# A nanobody against a mycobacterial DUF732 protein

The target was a DUF732 domain-containing protein from Mycobacterium sp. 1465703.0, possibly one domain of a longer chain. Its site was largely helical and mixed charged side chains with tyrosines and glycines.

Target sequence: MEYVYDVMVRRHYNFANPDEAVKYGYGICDNLRGNASYAQIMGDVKRDVMPNDEFAANYLVSYAVNLLCPAQIWQLRNSAAGYQPPAQ

Starting nanobody: QVQLVESGGGLVQAGGSLTLSCVASGRTNSTYIMGWFRQAPGKEREFVAAIARYSGITNYADSVKGRFTISRDDAKNTVYLQMNSLKPEETAVYYCAASNSIRIGVTPEEYNYWGQGTQVTVSS

A model of the two together, with the target as the first chain:
């Protein structure tokens, strides 16, 4: 599964195993279907997963939506308009 | 606010079956995860099973795999727990729980909303 390769091998997110990585990715998809915004999802991802800088969190969200729920890409993009990362 | 109301608890003989129901009401649009915990006297509340709203992905405690089945009827805002081959040690108060998180959590702290509980007693 390309998603597992990107998340576990390429990016080394701190999931305990591939099954947990897959479940989490579908959790992102479920939140989108329930109308969670990009900002809300990014906030949750940064709390749940490491590495959690803005780029790392965005890559995980992007991998999940593009590879697990591509029908939701438009919803992600629409809610990401005007997103401002939290100040350092 | 989300309210959770359990039903279906009762007395059953060992080896028997019971179905628990949990109806969610209020602002249920963000109840992405629904599940069940249980608490036996003198013990901590423990995870039993949970199901994701849209993906239908489930997580089960090892002790109940193959015997318990969680399902969800989104149109009725209801989650079900089918408990088969019940054992006396499964006597407990069973609590419905809900979360708006991405992760299907296995700890009580990961859940935002709780029901009042329903008693299940398994006689030997």
């Amino acid at each position: 599964m390309e998603y597992v390769y990107d998340v576990m091998v390429r990016r080394h997110y701190n999931f305990a195993n591939p099954d947990e990585a897959v479940k989490y990715g579908y959790g992102i998809c479920d939140n989108l279907r329930g109308n969670a915004s990009y900002a809300q999802i990014m906030g949750d991802v940064k709390r749940d997963v490491m590495p959690n800088d803005e780029f790392a969190a965005n890559y995980l969200v992007s991998y999940a939506v593009n590879l697990l729920c591509p029908a939701q890409i438009w919803q992600l993009r629409n809610s990401a308009a005007g997103y401002q990362p939290p100040a350092q | 606010q989300v309210q959770l109301v359990e039903s279906g608890g009762g007395l059953v003989q060992a080896g028997g079956s019971l179905t628990l129901s949990c109806v969610a009401s209020g602002r249920t649009n963000s109840t992405y995860i629904m599940g069940w915990f249980r608490q036996a006297p003198g013990k901590e509340r423990e995870f039993v099973a949970a199901i994701a709203r849209y993906s239908g992905i489930t997580n089960y405690a090892d002790s109940v795999k193959g015997r318990f089945t969680i399902s969800r009827d989104d149109a009725k805002n209801t989650v079900y727990l089918q408990m088969n081959s019940l054992k006396p040690e499964e006597t407990a108060v069973y609590y419905c729980a809900a979360s708006n998180s991405i992760r299907i959590g296995v700890t009580p702290e990961e859940y935002n909303y709780w029901g009042q509980g329903t008693q299940v007693t398994v006689s030997s």

Numbering ran sequentially along each chain, without an antibody scheme. All structures were predicted, and every binding outcome was computed from them rather than measured. Each variant was made from, and compared with, the best design so far, called the parent sequence. Mutations always refer to the binder.

## CDR2 and the surface around target Asp30

Tyr54→Asp replaced a CDR2 ring that lay against target Asp30, Arg33 and Gly34. The variant showed a large loss in predicted affinity. The binder adopted another pose, with Asp54 only grazing target Arg77. A short carboxylate probably covered the original patch poorly and may have been repelled by target Asp30.

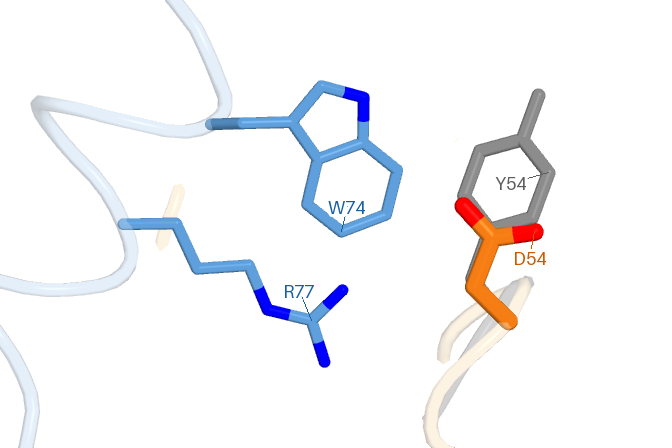
Tyr54→Asp near target Trp74 and Arg77, with the old binder laid onto the new pose, the old side chain gray, the new one orange and target residues blue. These views use one predicted model apiece and draw its polar contacts as dashes; the text follows the consensus of the predictions, so the two can differ.

Asn59→Ser/Ser101→Pro changed residues that brushed target Lys23 and Asn31, respectively. Together they yielded a much looser binder in the model. Ser59 made no lasting contact, and Pro101 remained marginal. These small changes explained little, though proline may have constrained CDR3 unfavorably.

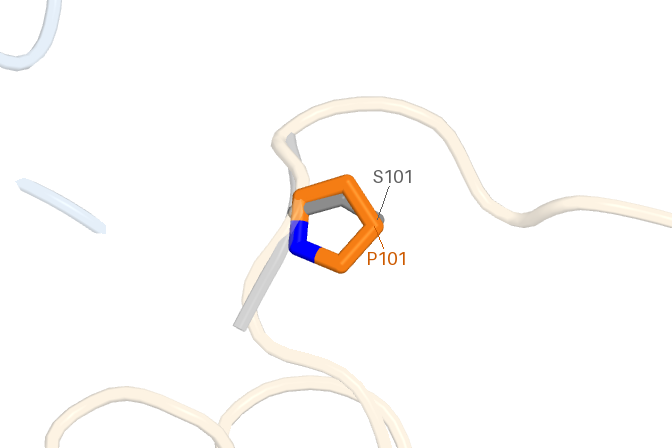
Ser101→Pro, with no target residue close enough to draw.

Asn29→Met/Tyr32→His/Tyr54→His/Asn59→Met altered both tyrosines beside target Gly34, along with asparagines that skimmed target Gly34 and Lys23. On this prediction, binding would be far weaker. The pose shifted, and His54 hydrogen-bonded to target Asp30 and Arg33, while the other mutated residues made no consistent contact. Losing Tyr32's cover of target Asn31 and Gly34 may have contributed.

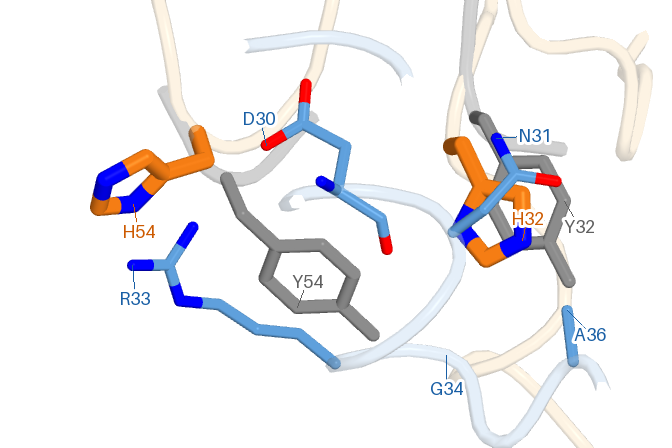
Tyr54→His and Tyr32→His with target Asp30, Asn31, Arg33, Gly34 and Ala36.

Tyr54→Trp/Ile57→Val/Asn59→Ser/Ile102→Thr reached across the site. Besides the contacts at 54 and 59, Ile57 had rested on target Lys23 and Tyr26, and Ile102 on target Tyr24, Gly27, Ile28 and Asp44. Predicted affinity fell sharply relative to the parent sequence. No reliable complex emerged, so no single mutation could be blamed.

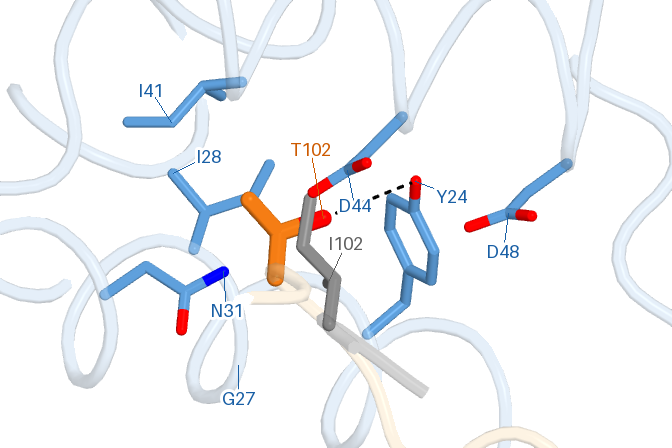
Ile102→Thr with target Tyr24, Gly27, Ile28 and Asp44 among its neighbors.

Arg53→Leu/Tyr54→Phe/Ser55→Tyr/Ile57→Leu rewrote the stretch facing target Tyr26 and Asp30, where Arg53 made slight contact and Ser55 hydrogen-bonded to the aspartate. The prediction marked this as probably a much worse binder. Its placement was uncertain, although a tyrosine at 55 could have crowded the helix.

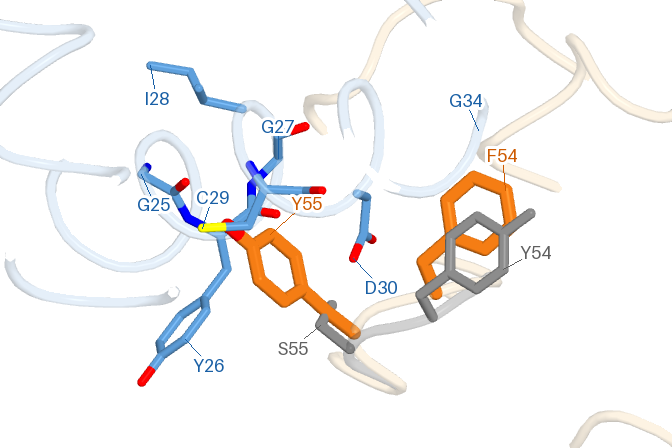
Ser55→Tyr and Tyr54→Phe laid onto the earlier pose, near target Tyr26, Cys29, Asp30 and Gly34.

## CDR3 and CDR2 along the target helix

Asn100→Phe enlarged a CDR3 residue that only brushed target Asn31. The variant's modelled binding underperformed the parent sequence. Phe100 merely grazed target Asn31 and Asp44, so the ring apparently found little to bury itself against.

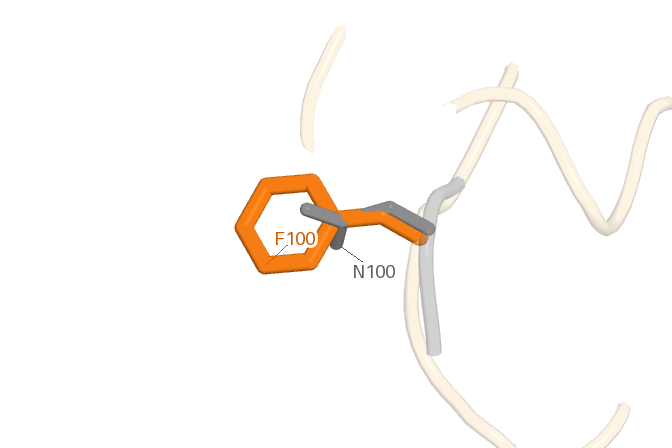
Asn100→Phe, with no target residue near enough to draw.

Tyr54→Thr shortened the side chain spanning target Asp30, Arg33 and Gly34. The computed result was a large loss in affinity. The binder could not be placed with confidence, perhaps because threonine lacked the reach to cover this patch.

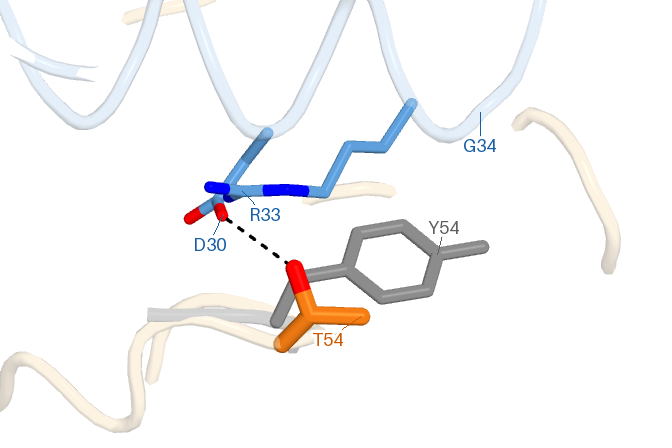
Tyr54→Thr with target Asp30, Arg33 and Gly34.

Ser101→Gly/Ile104→Leu changed a serine that skimmed target Asn31 and an isoleucine without a lasting contact. The pair yielded a tighter predicted binder and became the parent sequence. The Gly101 backbone hydrogen-bonded to target Asn31, and Leu104 met target Lys23. Binder Arg103 also reached target Asp48 and hydrogen-bonded to its backbone. Glycine's flexibility may have let CDR3 settle closer, but neither mutation was tested alone.

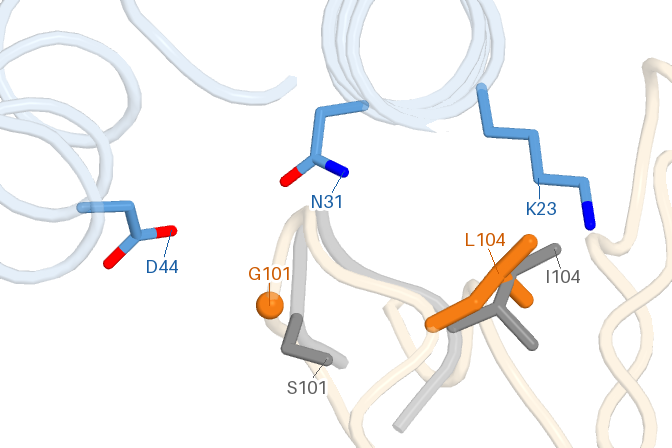
Ser101→Gly and Ile104→Leu with target Lys23, Asn31 and Asp44.

Ile102→Leu moved a branch in the side chain nestled among target Tyr24, Gly27, Ile28 and Asp44. On this prediction, binding would be much weaker. Leu102 traded target Gly27 for Asn31, and binder Arg103 no longer rested against target Asp48, although binder Asn59 gained a hydrogen bond to target Lys23. Since the isomers are equal in size and similarly hydrophobic, shape probably mattered here.

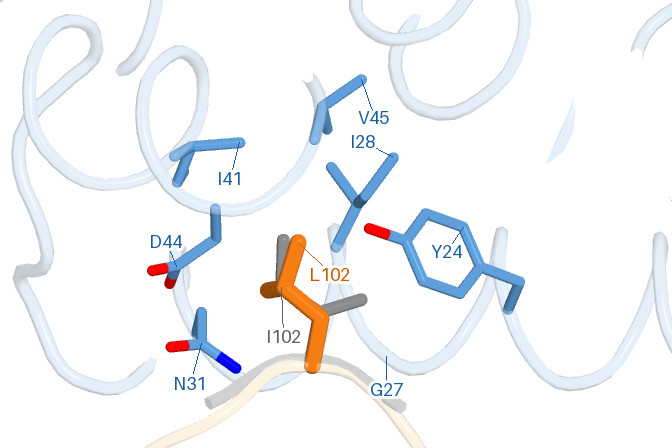
Ile102→Leu with target Tyr24, Gly27, Ile28, Asn31 and Asp44.

Tyr54→Asn/Arg103→Val removed the ring over target Asp30, Arg33 and Gly34 and the arginine bridging target Tyr24 and Asp48. Expected affinity dropped far below that of the parent sequence. No dependable pose was found, plausibly because contacts at both ends of the site were shortened at once.

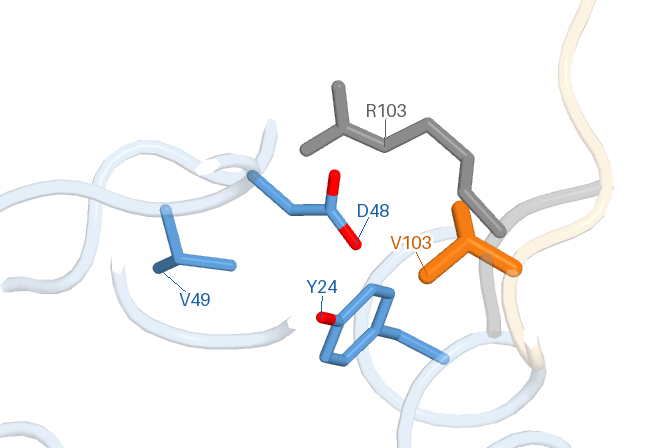
Arg103→Val laid onto the earlier pose, with target Tyr24, Asp48 and Val49.

## The tip of CDR2 and its neighbors

Ser55→Met replaced a residue that hydrogen-bonded to target Asp30 through both side chain and backbone. The model indicated a probably better binder, and Met55 was carried forward. It kept the backbone bond and lay against target Cys29 and Asp30, while binder Ala52 also met that aspartate. Added nonpolar contact seemed to outweigh the lost hydroxyl.

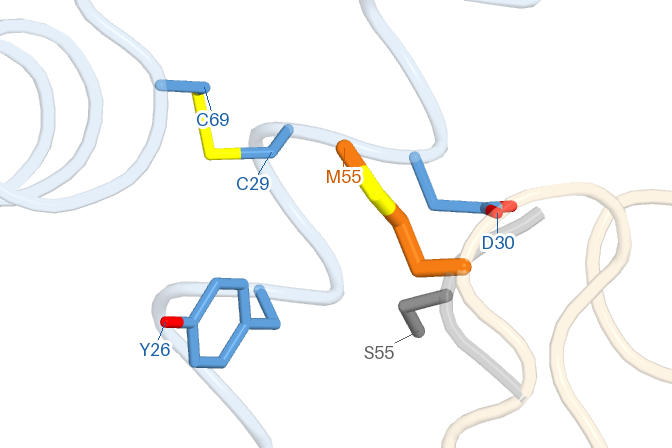
Ser55→Met with target Tyr26, Cys29, Asp30 and Cys69.

Tyr54→Lys put a flexible, positive side chain in place of the ring over target Asp30, Arg33 and Gly34. Its predicted binding greatly underperformed the parent sequence. With no trustworthy pose, the cause stayed unclear, but a positive charge near target Asp30 was evidently insufficient in this background.

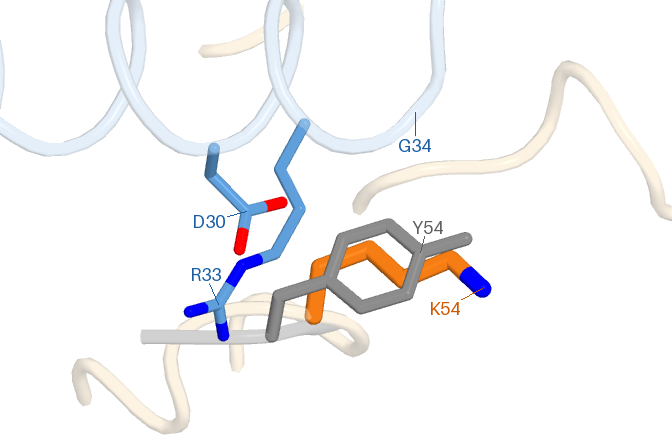
Tyr54→Lys laid onto the earlier pose, with target Asp30, Arg33 and Gly34.

Tyr32→Phe/Tyr54→Ser changed both rings flanking target Gly34, the first of which also touched target Asn31 and Ala36. The variant showed a large loss in computed affinity. Phe32 lost target Ala36, and Ser54 offered only a hydrogen bond to target Asp30. Binder Met55 moved from target Cys29 to Tyr26 and lost its backbone bond, while binder Ala52 lost contact with target Asp30. CDR2 had probably become less well seated.

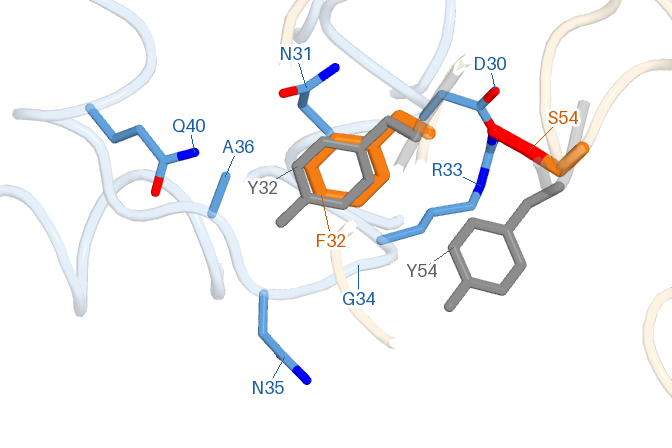
Tyr32→Phe and Tyr54→Ser with target Asp30, Asn31, Arg33, Gly34 and Ala36.

## The contacts around target Tyr24 and Tyr26

Arg53→Lys/Arg103→Gly changed one arginine whose backbone bonded to target Asp30 and another that spanned target Tyr24 and Asp48. The pair yielded a far looser predicted binder, with no well-defined pose. Losing the whole side chain at 103 seemed the likelier cause, though it was not isolated.

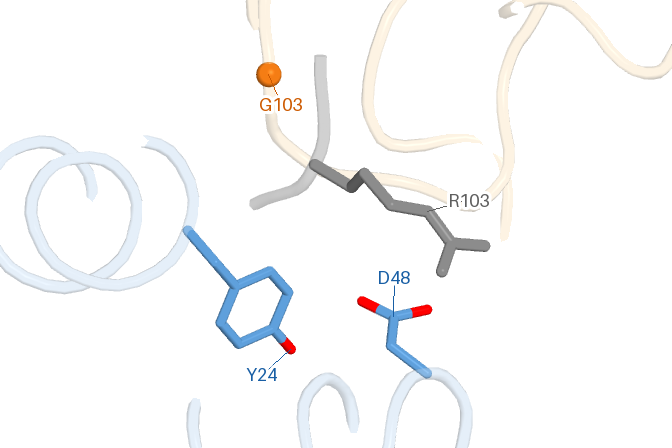
Arg103→Gly with target Tyr24 and Asp48.

Ile57→Arg/Arg103→Ser replaced the isoleucine on target Lys23 and Tyr26 and the arginine on target Tyr24 and Asp48. On this prediction, binding would be far weaker. The pose was again unresolved. Arg57 might have repelled target Lys23, and serine could hardly match arginine's reach.

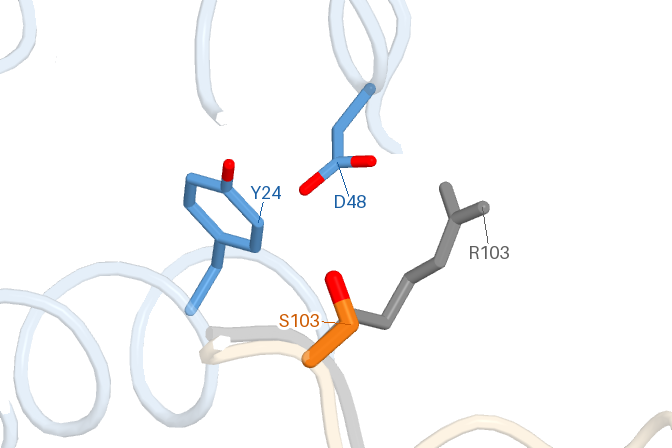
Arg103→Ser laid onto the earlier pose, with target Tyr24 and Asp48.

Ile57→Val/Ile102→Val trimmed a carbon from each of the isoleucines resting on target Tyr26 and Tyr24, respectively. Modelled affinity decreased greatly relative to the parent sequence. Both valines kept the same partners, so the contacts did not explain the result, though a less snug fit was possible.

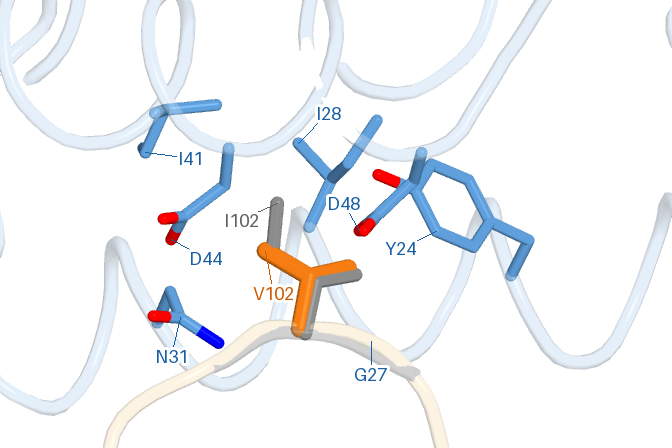
Ile102→Val with target Tyr24, Gly27, Ile28 and Asp44 among its neighbors.

## CDR2 over target Gly27 and Asp30

Thr31→Ile/Ala52→Leu/Tyr54→Lys/Met55→Ser changed a threonine without a lasting contact and three residues around target Asp30. Of these, Tyr54 also covered target Arg33 and Gly34, and Met55 touched target Cys29. The prediction indicated a probably better binder, which became the parent sequence.

Leu52 spread across target Tyr26, Gly27 and Asp30. Lys54 lay along target Asp30 and Arg33 and kept the backbone bond, while Ser55 restored its side-chain bond to the aspartate. Ile31 stayed clear of the target. Elsewhere, binder Leu104 regained contact with target Lys23, and binder Arg53 lost its backbone bond. Lys54 had fared poorly alone, so its effect apparently depended on the accompanying mutations. Leu52, filling space above the target's glycine, was a plausible but unproven contributor.

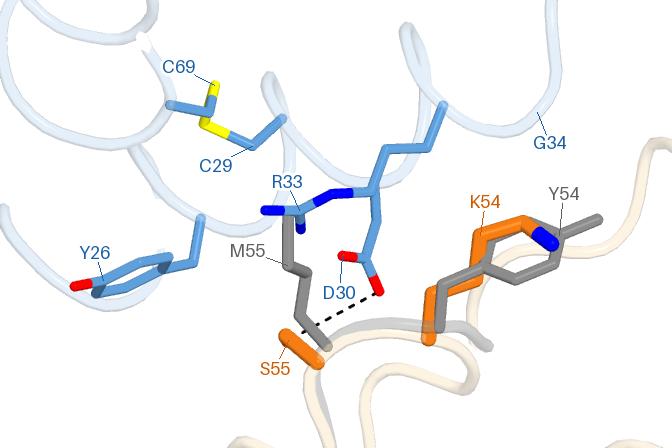
Tyr54→Lys and Met55→Ser with target Tyr26, Cys29, Asp30, Arg33 and Gly34.

Leu52→Gly/Lys54→Ser shrank the side chains covering target Tyr26, Gly27, Asp30 and Arg33. The variant's predicted binding fell far short of the parent sequence. Gly52 only brushed target Asp30, and binder Leu104 left target Lys23. Ser54 hydrogen-bonded to target Asp30 and Arg33, but these bonds apparently could not replace the lost packing.

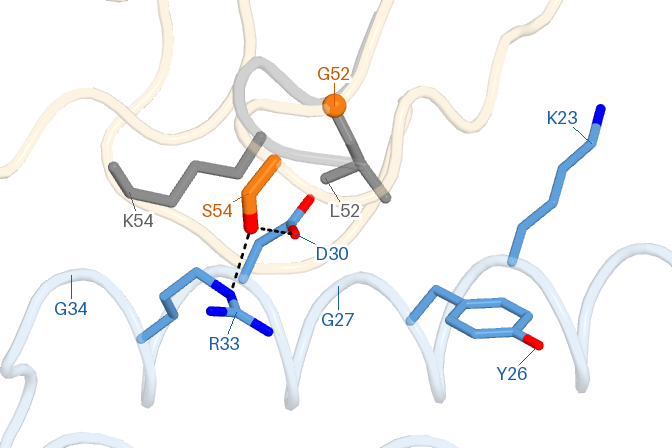
Lys54→Ser and Leu52→Gly with target Tyr26, Gly27, Asp30 and Arg33.

## The interface as a whole

The best design carried Thr31→Ile/Ala52→Leu/Tyr54→Lys/Ser101→Gly/Ile104→Leu relative to the start. It had a confidently modelled interface and was predicted to bind far better than the starting nanobody.

Final sequence: QVQLVESGGGLVQAGGSLTLSCVASGRTNSIYIMGWFRQAPGKEREFVAAILRKSGITNYADSVKGRFTISRDDAKNTVYLQMNSLKPEETAVYYCAASNGIRLGVTPEEYNYWGQGTQVTVSS

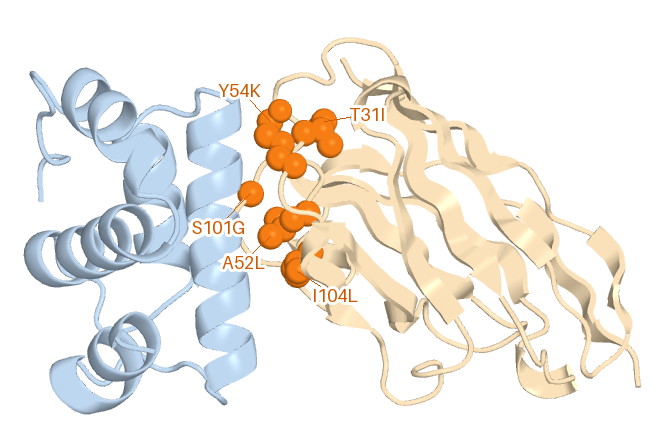
The final complex, with the target pale blue, the binder pale orange and side chains that differ from the start as orange spheres.

In CDR3, the predictions favored isoleucine at 102, fitted among target Tyr24, Gly27, Ile28 and Asp44. They also favored a long, positive Arg103 reaching target Tyr24 and Asp48, although it was never replaced alone. Flexible Gly101 and nonpolar Leu104 helped as a pair.

In CDR2, they favored nonpolar Leu52 and Ile57 against target Tyr26, with backbone hydrogen bonds from 54 and 55 to target Asp30. Position 54 suited a side chain long enough to lie along target Asp30 and Arg33: tyrosine, or lysine in the company of Ile31, Leu52 and Ser55. Position 55 accepted serine or methionine, depending on its neighbors. Binder Thr58 and Asn59 hydrogen-bonded to target Lys23, and Tyr32 in CDR1 covered target Asn31 and Gly34.

The predictions argued against short or acidic residues at 54, leucine at 102 and phenylalanine at 100, and against combinations that shortened the isoleucines or Arg103. Overall, they favored close packing along the helix, which extra hydrogen bonds alone did not replace.